# A minibinder against a restriction endonuclease domain

The target was a restriction endonuclease domain-containing protein from Alphaproteobacteria, possibly a single domain of it.

Target sequence: MSDPVLIVEILSPSNAAETWANVWAYTTIPSVREIVVLRTVSIGAELLRRRADGSWPRTPEAIEAGNLVLESIGFQAPLAALYRTTRLAGRSGAAGG

Starting minibinder, 63 residues: QSLRSLLIFIIRVPKEEEGEEEEEENREKERLARSVAEVFREQNPDYRVVYVEGDVIIFRRLP

Computed backbone of the complex, before any changes:
Amino acid sequence: MSDPVLIVEILSPSNAAETWANVWAYTTIPSVREIVVLRTVSIGAELLRRRADGSWPRTPEAIEAGNLVLESIGFQAPLAALYRTTRLAGRSGAAGG
Amino acid sequence: QSLRSLLIFIIRVPKEEEGEEEEEENREKERLARSVAEVFREQNPDYRVVYVEGDVIIFRRLP
């Protein structure tokens, strides 16, 4: 079995409770340093990052604009870039006034 | 020397059994999964997809 450092979950409306149950189970895997949940109905992510003391935040950080930073793999990019081939591409910052 | 660091990229694509809107949502989940994998690879050229099974894609750091 592999020792993951990052787990990405893709959230759908019909499986949100199951997805979050899985996310909390992932926090028990010793190798995991970050878990990110990506929304499908809008551009957005929920990020959990393991603290230096090994504990996990009880609430994910919601990221809806700007950069997504995943320190475990040295990744940094605009969150919207992850959606560039989806139908959500071009909606970033397009919400009316 | 290579460091064996395995990245597990778990993509959940629930199977919806209702008509064309359901199939469209599944395609959007797959597009998002592919887009994420592509962007990760662009930023982390040392990582490659080494395993794909069902709703799981695994990236591994290459030396």
């Amino acid at each position: 079995m592999s020792d993951p450092v990052l787990i990405v979950e893709i959230l759908s409306p019909s499986n949100a409770a199951e997805t979050w149950a899985n996310v909390w189970a992932y926090t028990t895997i010793p190798s995991v340093r970050e878990i990110v949940v990506l929304r499908t109905v809008s551009i957005g992510a929920e990020l959990l990052r393991r603290r230096a003391d090994g504990s996990w935040p009880r609430t994910p950080e919601a990221i809806e604009a700007g950069n997504l930073v995943l320190e475990s793999i040295g990744f940094q990019a605009p969150l919207a870039a992850l959606y560039r081939t989806t139908r959500l591409a071009g909606r970033s910052g397009a919400a009316g006034g | 020397q290579s460091l064996r660091s395995l990245l597990i990229f778990i993509i959940r694509v629930p199977k919806e059994e209702e008509g064309e809107e359901e199939e469209e949502e599944n395609r959007e989940k797959e597009r998002l999964a592919r887009s994420v994998a592509e962007v990760f690879r662009e930023q982390n050229p040392d990582y490659r997809v080494v395993y794909v099974e069902g709703d799981v894609i695994i990236f591994r750091r290459l030396p």

The site ran along the target's N-terminal strand, from Val5 to Ile10, and across a hydrophobic surface formed by its Leu70, Ile73, Phe75 and Leu82, ending at its polar Arg84 to Arg87 stretch. The binder laid its first strand beside the target's strand and its helix over the adjoining surface.

All structures and binding outcomes here were predicted by a computational model, not measured. Each variant was made from the reference, the best design up to that point, and compared with it. Edits always refer to the binder.

## The helix and the N-terminal segment

Variant 1 carried E25K and V39A, both in the helix. Glu25 had only grazed target Ser12 and Pro13, while Val39 had packed against target Phe75 and Leu82. With these edits introduced, the model predicted tighter binding, and the variant became the reference. Lys25 found no stable partner, and Ala39 kept the contact with target Phe75. A smaller side chain may have let the helix settle more comfortably, though the two edits were not tested apart.

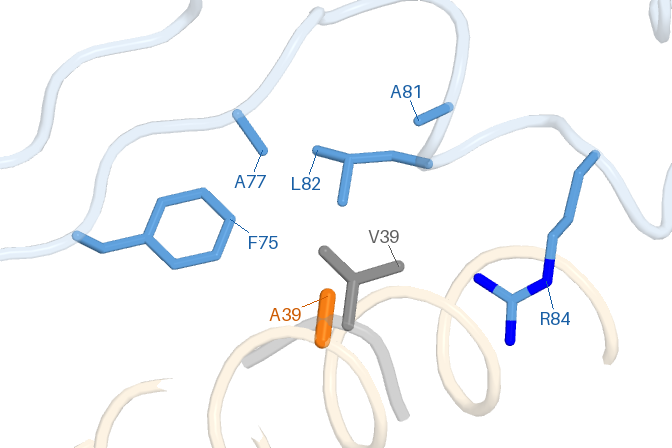
V39A is shown near target Phe75 and Leu82, with the old side chain gray, the new one orange and target residues blue. Each close-up shows one of several predicted models, with close polar atoms joined by dashes; the text counts only contacts that most of the models share.

Variant 2 combined Q1N, I8E and K25E. Gln1 and Lys25 had no lasting target contacts, while Ile8, in the strand, had rested on target Ser2 and Pro4 and paired its backbone with target Val5. The set was annotated as neutral for predicted affinity and was not kept. Glu8 preserved those contacts and added hydrogen bonds to target Ser2 and Asp3, Glu25 touched target Pro13, and Asn1 stayed free. Since restoring Glu25 showed no cost here, V39A was the likelier source of the earlier gain.

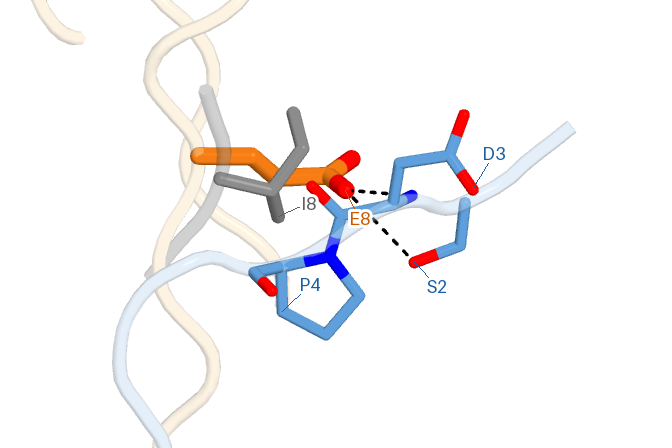
I8E is shown beside target Ser2, Asp3 and Pro4.

Variant 3 made S2N and L3A in the binder's N-terminal loop, where neither residue had engaged the target. Grafting them onto the reference left its modelled grip about the same, so the reference stood. The replacements also stayed clear of the target, which probably explained the indifference.

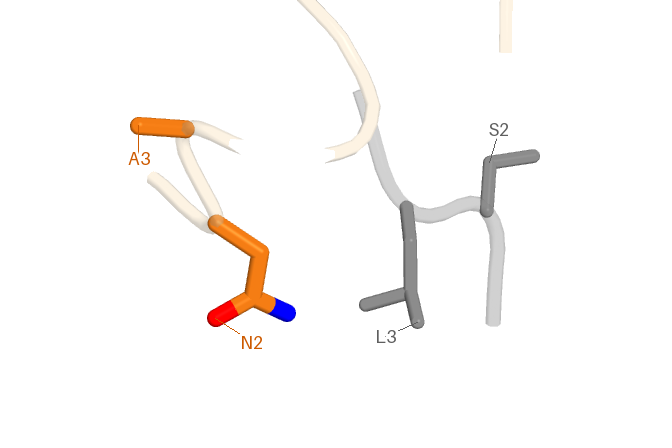
S2N and L3A are shown with the old binder laid onto the new pose and no target residue close enough to draw.

## The face of the helix

Variant 4 carried E38V, A39G and Q43G. Glu38 had formed a salt bridge with target Arg84, Ala39 and Gln43 had both lain against target Phe75, and Gln43 had also hydrogen-bonded to the backbone of target Gln76. The prediction placed the variant below the reference, and it was dropped. Val38 and Gly43 held no contacts, and Gly39 scarcely reached target Phe75. Lost packing, the lost charge pair and the tendency of glycine to destabilize helices could all have contributed.

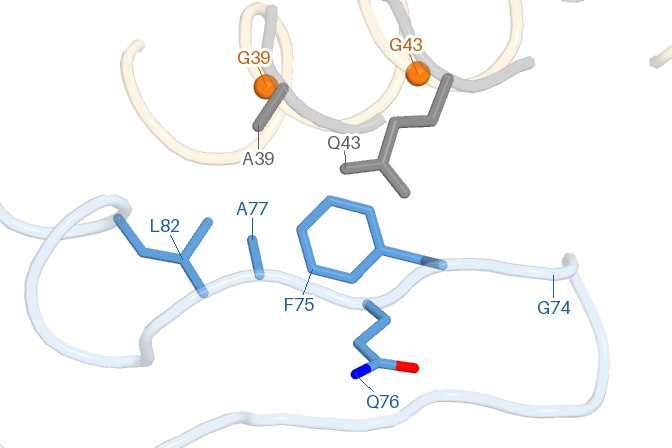
Q43G and A39G are shown near target Phe75, Gln76 and Leu82.

Variant 5 combined E28R, L32E and S35R. Glu28 had contacted target Thr86 and Arg87, and Leu32 had sat among target Ile10, Leu38, Leu82 and Tyr83. Ser35 had hydrogen-bonded to target Arg84 and the backbone of target Leu82. Introducing these edits gave much looser predicted binding, and they were discarded. The model could not place the binder with confidence, so new contacts could not be read. Plausibly, a carboxylate did not suit the hydrophobic pocket, and the arginines were repelled by the target's own.

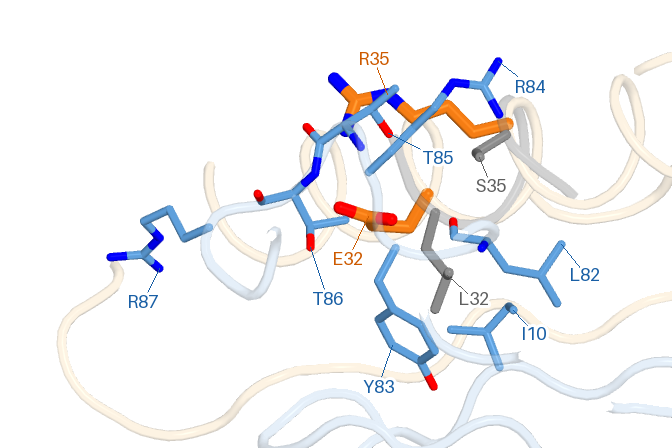
L32E and S35R are shown near target Ile10, Leu82, Tyr83 and Arg84, with the variant laid onto the earlier design's pose.

Variant 6 made I11G, S35A and F40E. Ile11 had packed on target Val8 and Ile10, and Ser35 had made the hydrogen bonds just described. Phe40 had nestled among target Leu6, Val8, Leu70, Ile73 and Phe75. The computed annotation was strongly affinity-reducing, and the reference stayed. Again no reliable pose emerged. Putting a charge into so hydrophobic a pocket was the obvious suspect, but the loss of the strand side chain or the serine hydroxyl could also have mattered.

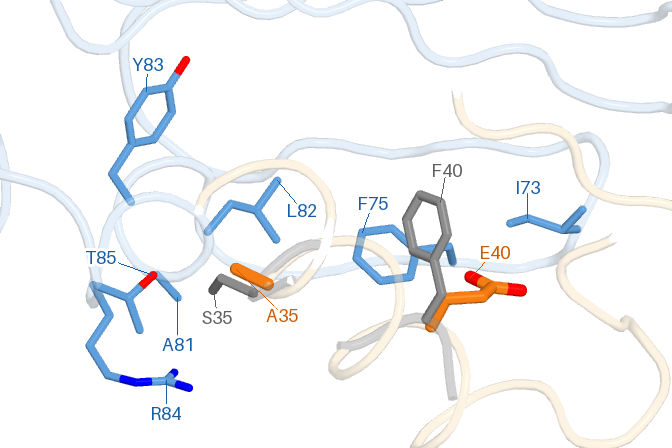
F40E and S35A are shown near target Ile73, Phe75, Leu82 and Arg84.

Variant 7 shortened two side chains with E28D and V36A. Glu28 had touched target Thr86 and Arg87, hydrogen-bonding to the latter's backbone, and Val36 had leaned on target Leu82. Grafted onto the reference, the pair left the predicted grip essentially unchanged and was not retained. Asp28 formed a salt bridge with target Arg87, and Ala36 still reached target Leu82. Keeping the acidic and nonpolar character of these positions apparently sufficed.

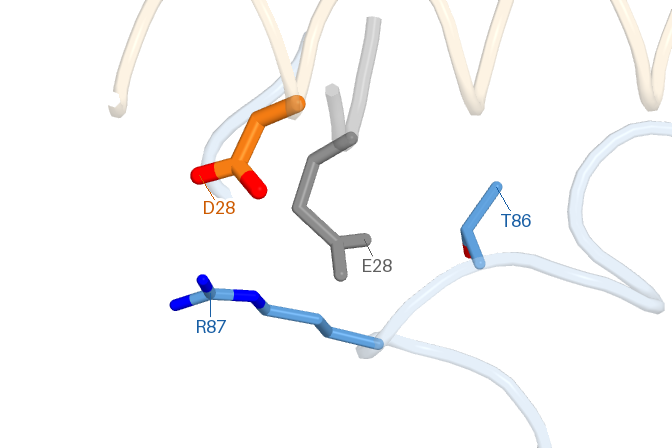
E28D is shown beside target Thr86 and Arg87.

## The strand edge

Variant 8 carried L6Q and F9G. Leu6 had just brushed target Asp3, and Phe9 had packed against target Ile73. The model ranked it level with the reference, which remained in place. Gln6 made no stable contact, and Gly9 lay only marginally against target Leu6. Even the aromatic ring seemed dispensable in this pose.

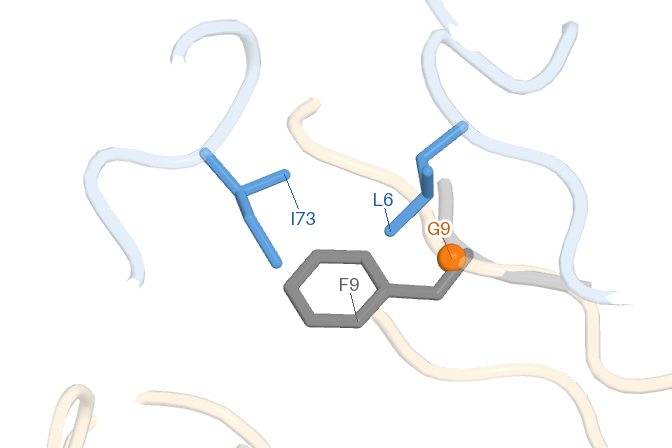
F9G is shown near target Leu6 and Ile73.

Variant 9 combined I8K, I11T and K29R. Ile8 had contacted target Ser2, Pro4 and Val5, Ile11 target Val8 and Ile10, and Lys29 target Ile10 and Thr40. With these substitutions, binding was predicted to loosen, and they were set aside. Lys8 and Thr11 lost their hold, while Arg29 kept target Ile10. The binder shifted, and its Ile10 lost a backbone hydrogen bond to target Leu6. Disturbed strand pairing was a likely cause, though no single edit could be blamed.

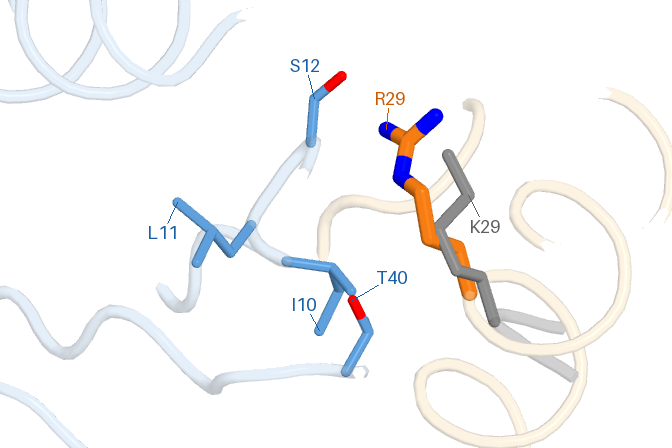
K29R is shown near target Ile10, Ser12 and Thr40.

## Around target Ile73 and Phe75

Variant 10 made K29M, N44L and Y47W. Lys29 had lain against target Ile10 and Thr40. Asn44, in the loop after the helix, had hardly reached target Ile73, and Tyr47, in the second strand, had no steady partner. The trio was annotated as enhancing predicted affinity and became the reference. Met29 packed on target Ile10 and Pro13, Leu44 on target Ile73 and Phe75, and Trp47 on target Ile73. Together they probably buried more of the target's nonpolar surface.

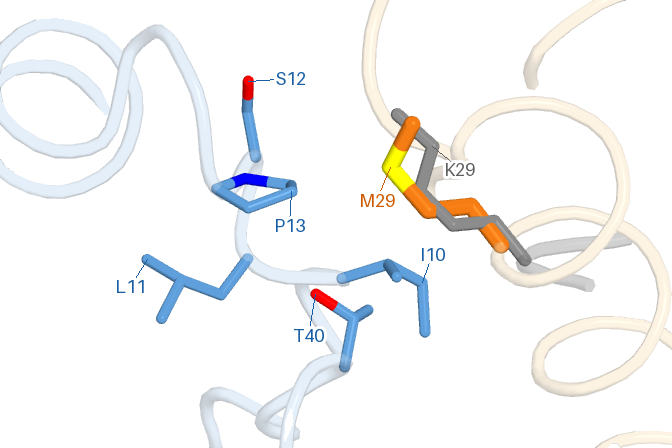
K29M is shown near target Ile10, Pro13 and Thr40.

Variant 11 restored two starting residues with A39V and L44N. Ala39 had touched target Phe75, and Leu44 had covered target Ile73 and Phe75. Grafting these back loosened the modelled grip, so the reference was kept. Val39 reached target Phe75, Leu82 and Arg84, but Asn44 only skimmed the leucine's former partners. Valine's extra contacts either failed to offset that loss or reflected crowding.

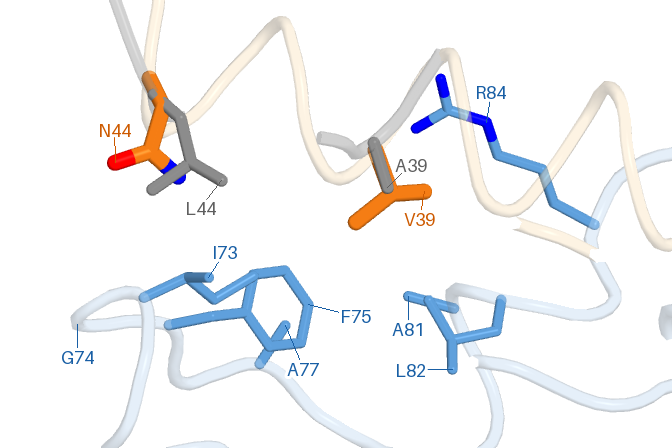
A39V and L44N are shown near target Ile73, Phe75, Leu82 and Arg84.

Variant 12 carried A39V, L44S and W47Y. Ala39 and Leu44 had shared target Phe75, while Leu44 and Trp47 had shared target Ile73. Its predicted binding fell below that of the reference, and it was not adopted. Val39 touched target Phe75 and Leu82, and Tyr47 still met target Ile73, but Ser44 barely did. Both polar replacements of Leu44 had thus uncovered the same patch, although both came with Val39, leaving the two effects unresolved.

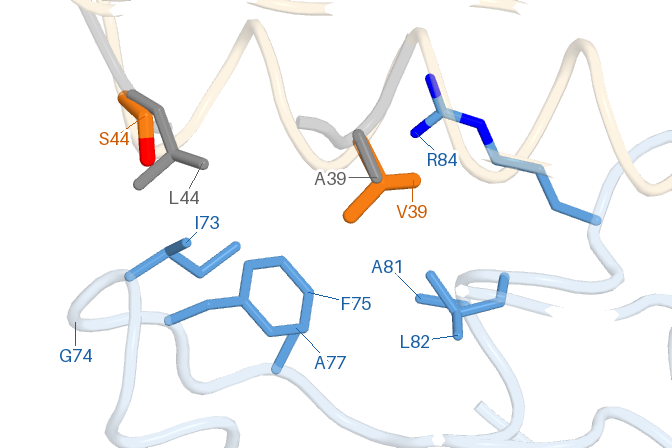
A39V and L44S are shown near target Ile73, Phe75 and Leu82.

Variant 13 made L6I and Q43N. Leu6 had lightly touched target Asp3 and Val5, and Gln43 had contacted target Phe75 and the backbone of target Gln76. When these went in, predicted binding held steady, and the reference did not change. Ile6 packed on target Ser2, and Asn43 kept target Phe75 without the hydrogen bond, suggesting that this bond was not essential.

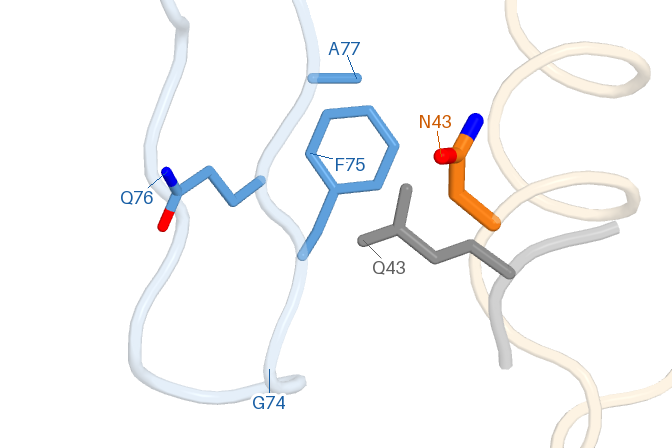
Q43N is shown beside target Phe75 and Gln76.

## The connecting loop, strand and helix

Variant 14 combined P14H and K25E. Pro14, in the loop between strand and helix, had no stable target contact, and Lys25 had rested on target Pro13. The pair was annotated as strongly enhancing predicted affinity, and the variant became the reference. His14 made no steady contact either, but Glu25 hydrogen-bonded to target Ser12 and Ser14, including the latter's backbone. Binder Arg4 also gained a salt bridge with target Asp3. K25E had brought no gain in variant 2, so its value seemed to depend on context. Removing the rigid proline may have let the loop and strand reseat, but P14H was never tested alone.

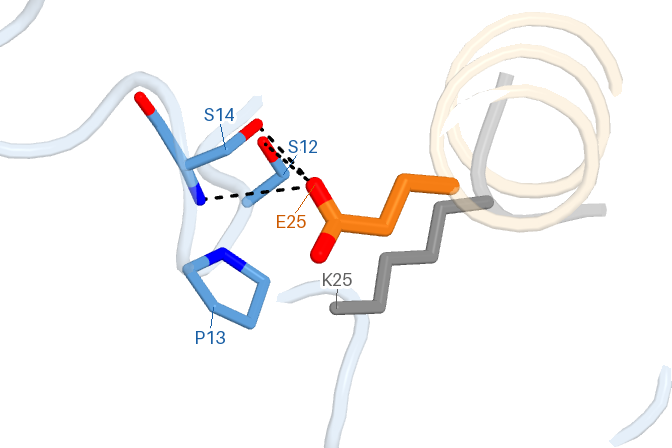
K25E is shown beside target Ser12, Pro13 and Ser14.

Variant 15 carried I8E, E16V and R31E. Ile8 by then packed on target Leu6 and Ile73, Glu16 was free, and Arg31 only grazed target Thr85 and Thr86. Adding the edits to the reference weakened its predicted grip, and they were dropped. Glu8 moved to target Ser2 and Val5, Val16 touched target Ser14, and Glu31 met target Thr86 and the backbone of target Arg87. Binder Arg4 and Ser5 lost contacts with target Asp3. The strand appeared to have slid back toward its earlier register, meaning its alignment along the target strand.

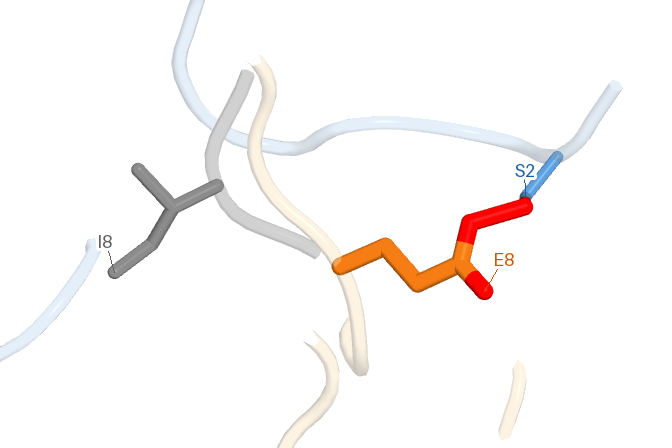
I8E is shown near target Ser2, with the old binder laid onto the new pose.

Variant 16 made I8E and I10V. Ile8 had lain on target Leu6 and Ile73, and Ile10 on target Val8. The model put it far below the reference, which was retained. Glu8 again paired with target Val5, Val10 paired with target Leu6 and Val8, and binder Arg4 and Ser5 lost their bonds to target Asp3. Glutamate had been tolerated in variant 2, when position 8 faced the target's N-terminal loop, but it probably did not suit the hydrophobic seat that Ile8 had since taken. The share due to I10V was unknown.

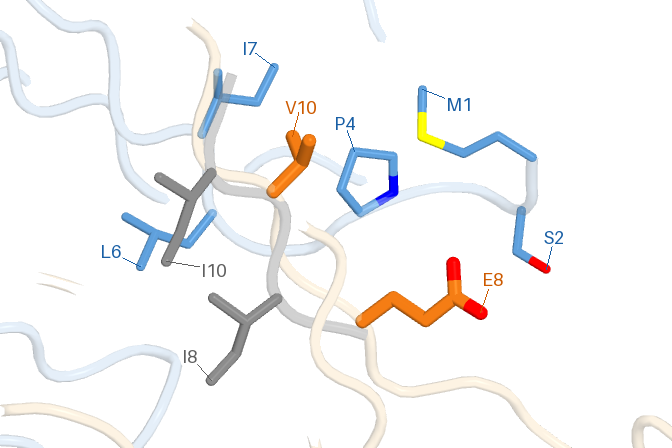
I8E and I10V are shown near target Ser2, Pro4, Leu6 and Ile7, with the old binder laid onto the new pose.

Variant 17 combined R31E and V36A. Arg31 had been at the fringe of target Thr85 and Thr86, and Val36 at the fringe of target Leu38 and Leu82. Introducing them led to looser modelled binding, so neither was kept. Glu31 contacted target Thr86 and Arg87, and Ala36 packed on target Leu82, but the pose shifted and the bonds to target Asp3 disappeared. V36A had been tolerated in variant 7, which pointed tentatively to R31E.

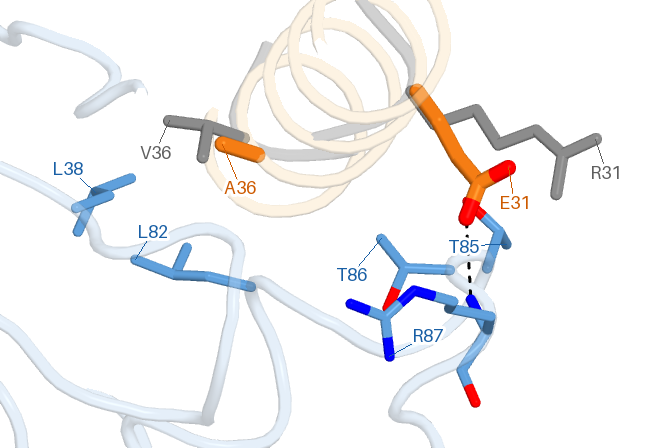
R31E and V36A are shown near target Leu82, Thr86 and Arg87.

Variant 18 carried E16V and R31E. Glu16 had no lasting partner, and Arg31 had only brushed target Thr85 and Thr86. The predicted annotation was affinity-reducing, and the reference stood. Val16 touched target Ser14 and Asn15, and Glu31 again engaged target Thr86 and Arg87, while the links to target Asp3 were lost once more. All three variants containing R31E had fared worse, although it was never tested alone and its local contacts did not explain the loss.

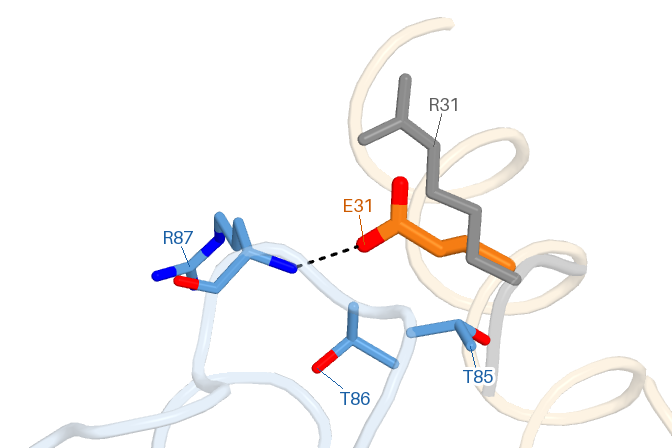
R31E is shown beside target Thr85, Thr86 and Arg87.

## What this target wants from a binder

Variant 14 was the best design overall, with a confidently modelled interface and far better predicted binding than the start. It carried P14H, K29M, V39A, N44L and Y47W, with position 25 returned to glutamate.

Final sequence: QSLRSLLIFIIRVHKEEEGEEEEEENREMERLARSVAEAFREQLPDWRVVYVEGDVIIFRRLP

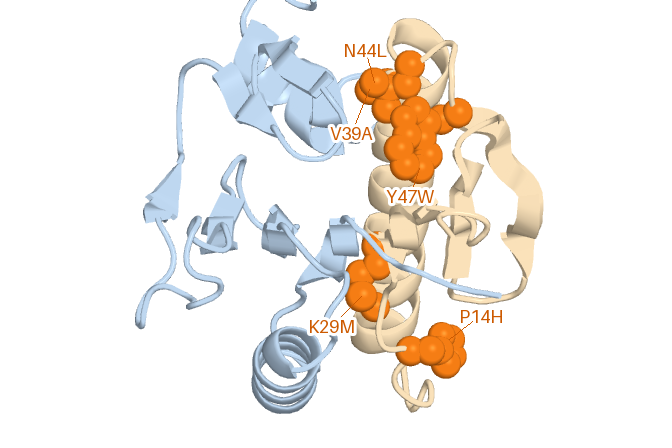
The final complex is shown with the target pale blue, the binder pale orange and side chains that differ from the start as orange spheres.

The predictions favored a binder strand paired with the target's, with backbone hydrogen bonds from binder residues 5, 7, 9 and 11 to the stretch from target Asp3 to Ile10. In that register, Ile8 packed on target Leu6 and Ile73, and Arg4 formed a salt bridge with target Asp3.

They also favored a hydrophobic helix face anchored by Leu32 and Phe40. Met29 covered target Ile10, while a small Ala39, Leu44 and Trp47 lined the patch at target Ile73 and Phe75. Polar side chains suited the rim: Glu25, in combination with His14, at target Ser12 and Ser14, an acid at position 28 near target Arg87, and Ser35 and Glu42 at target Arg84.

Judging from edits made in combination, the predictions argued against charges at binder positions 32 and 40, or at position 8 in the final register. They also disfavored glycines in the helix, replacing Ile11 with glycine or threonine, polar residues at 44 alongside valine at 39, and glutamate at 31. New local contacts repeatedly failed to improve predicted binding when the strand lost its alignment.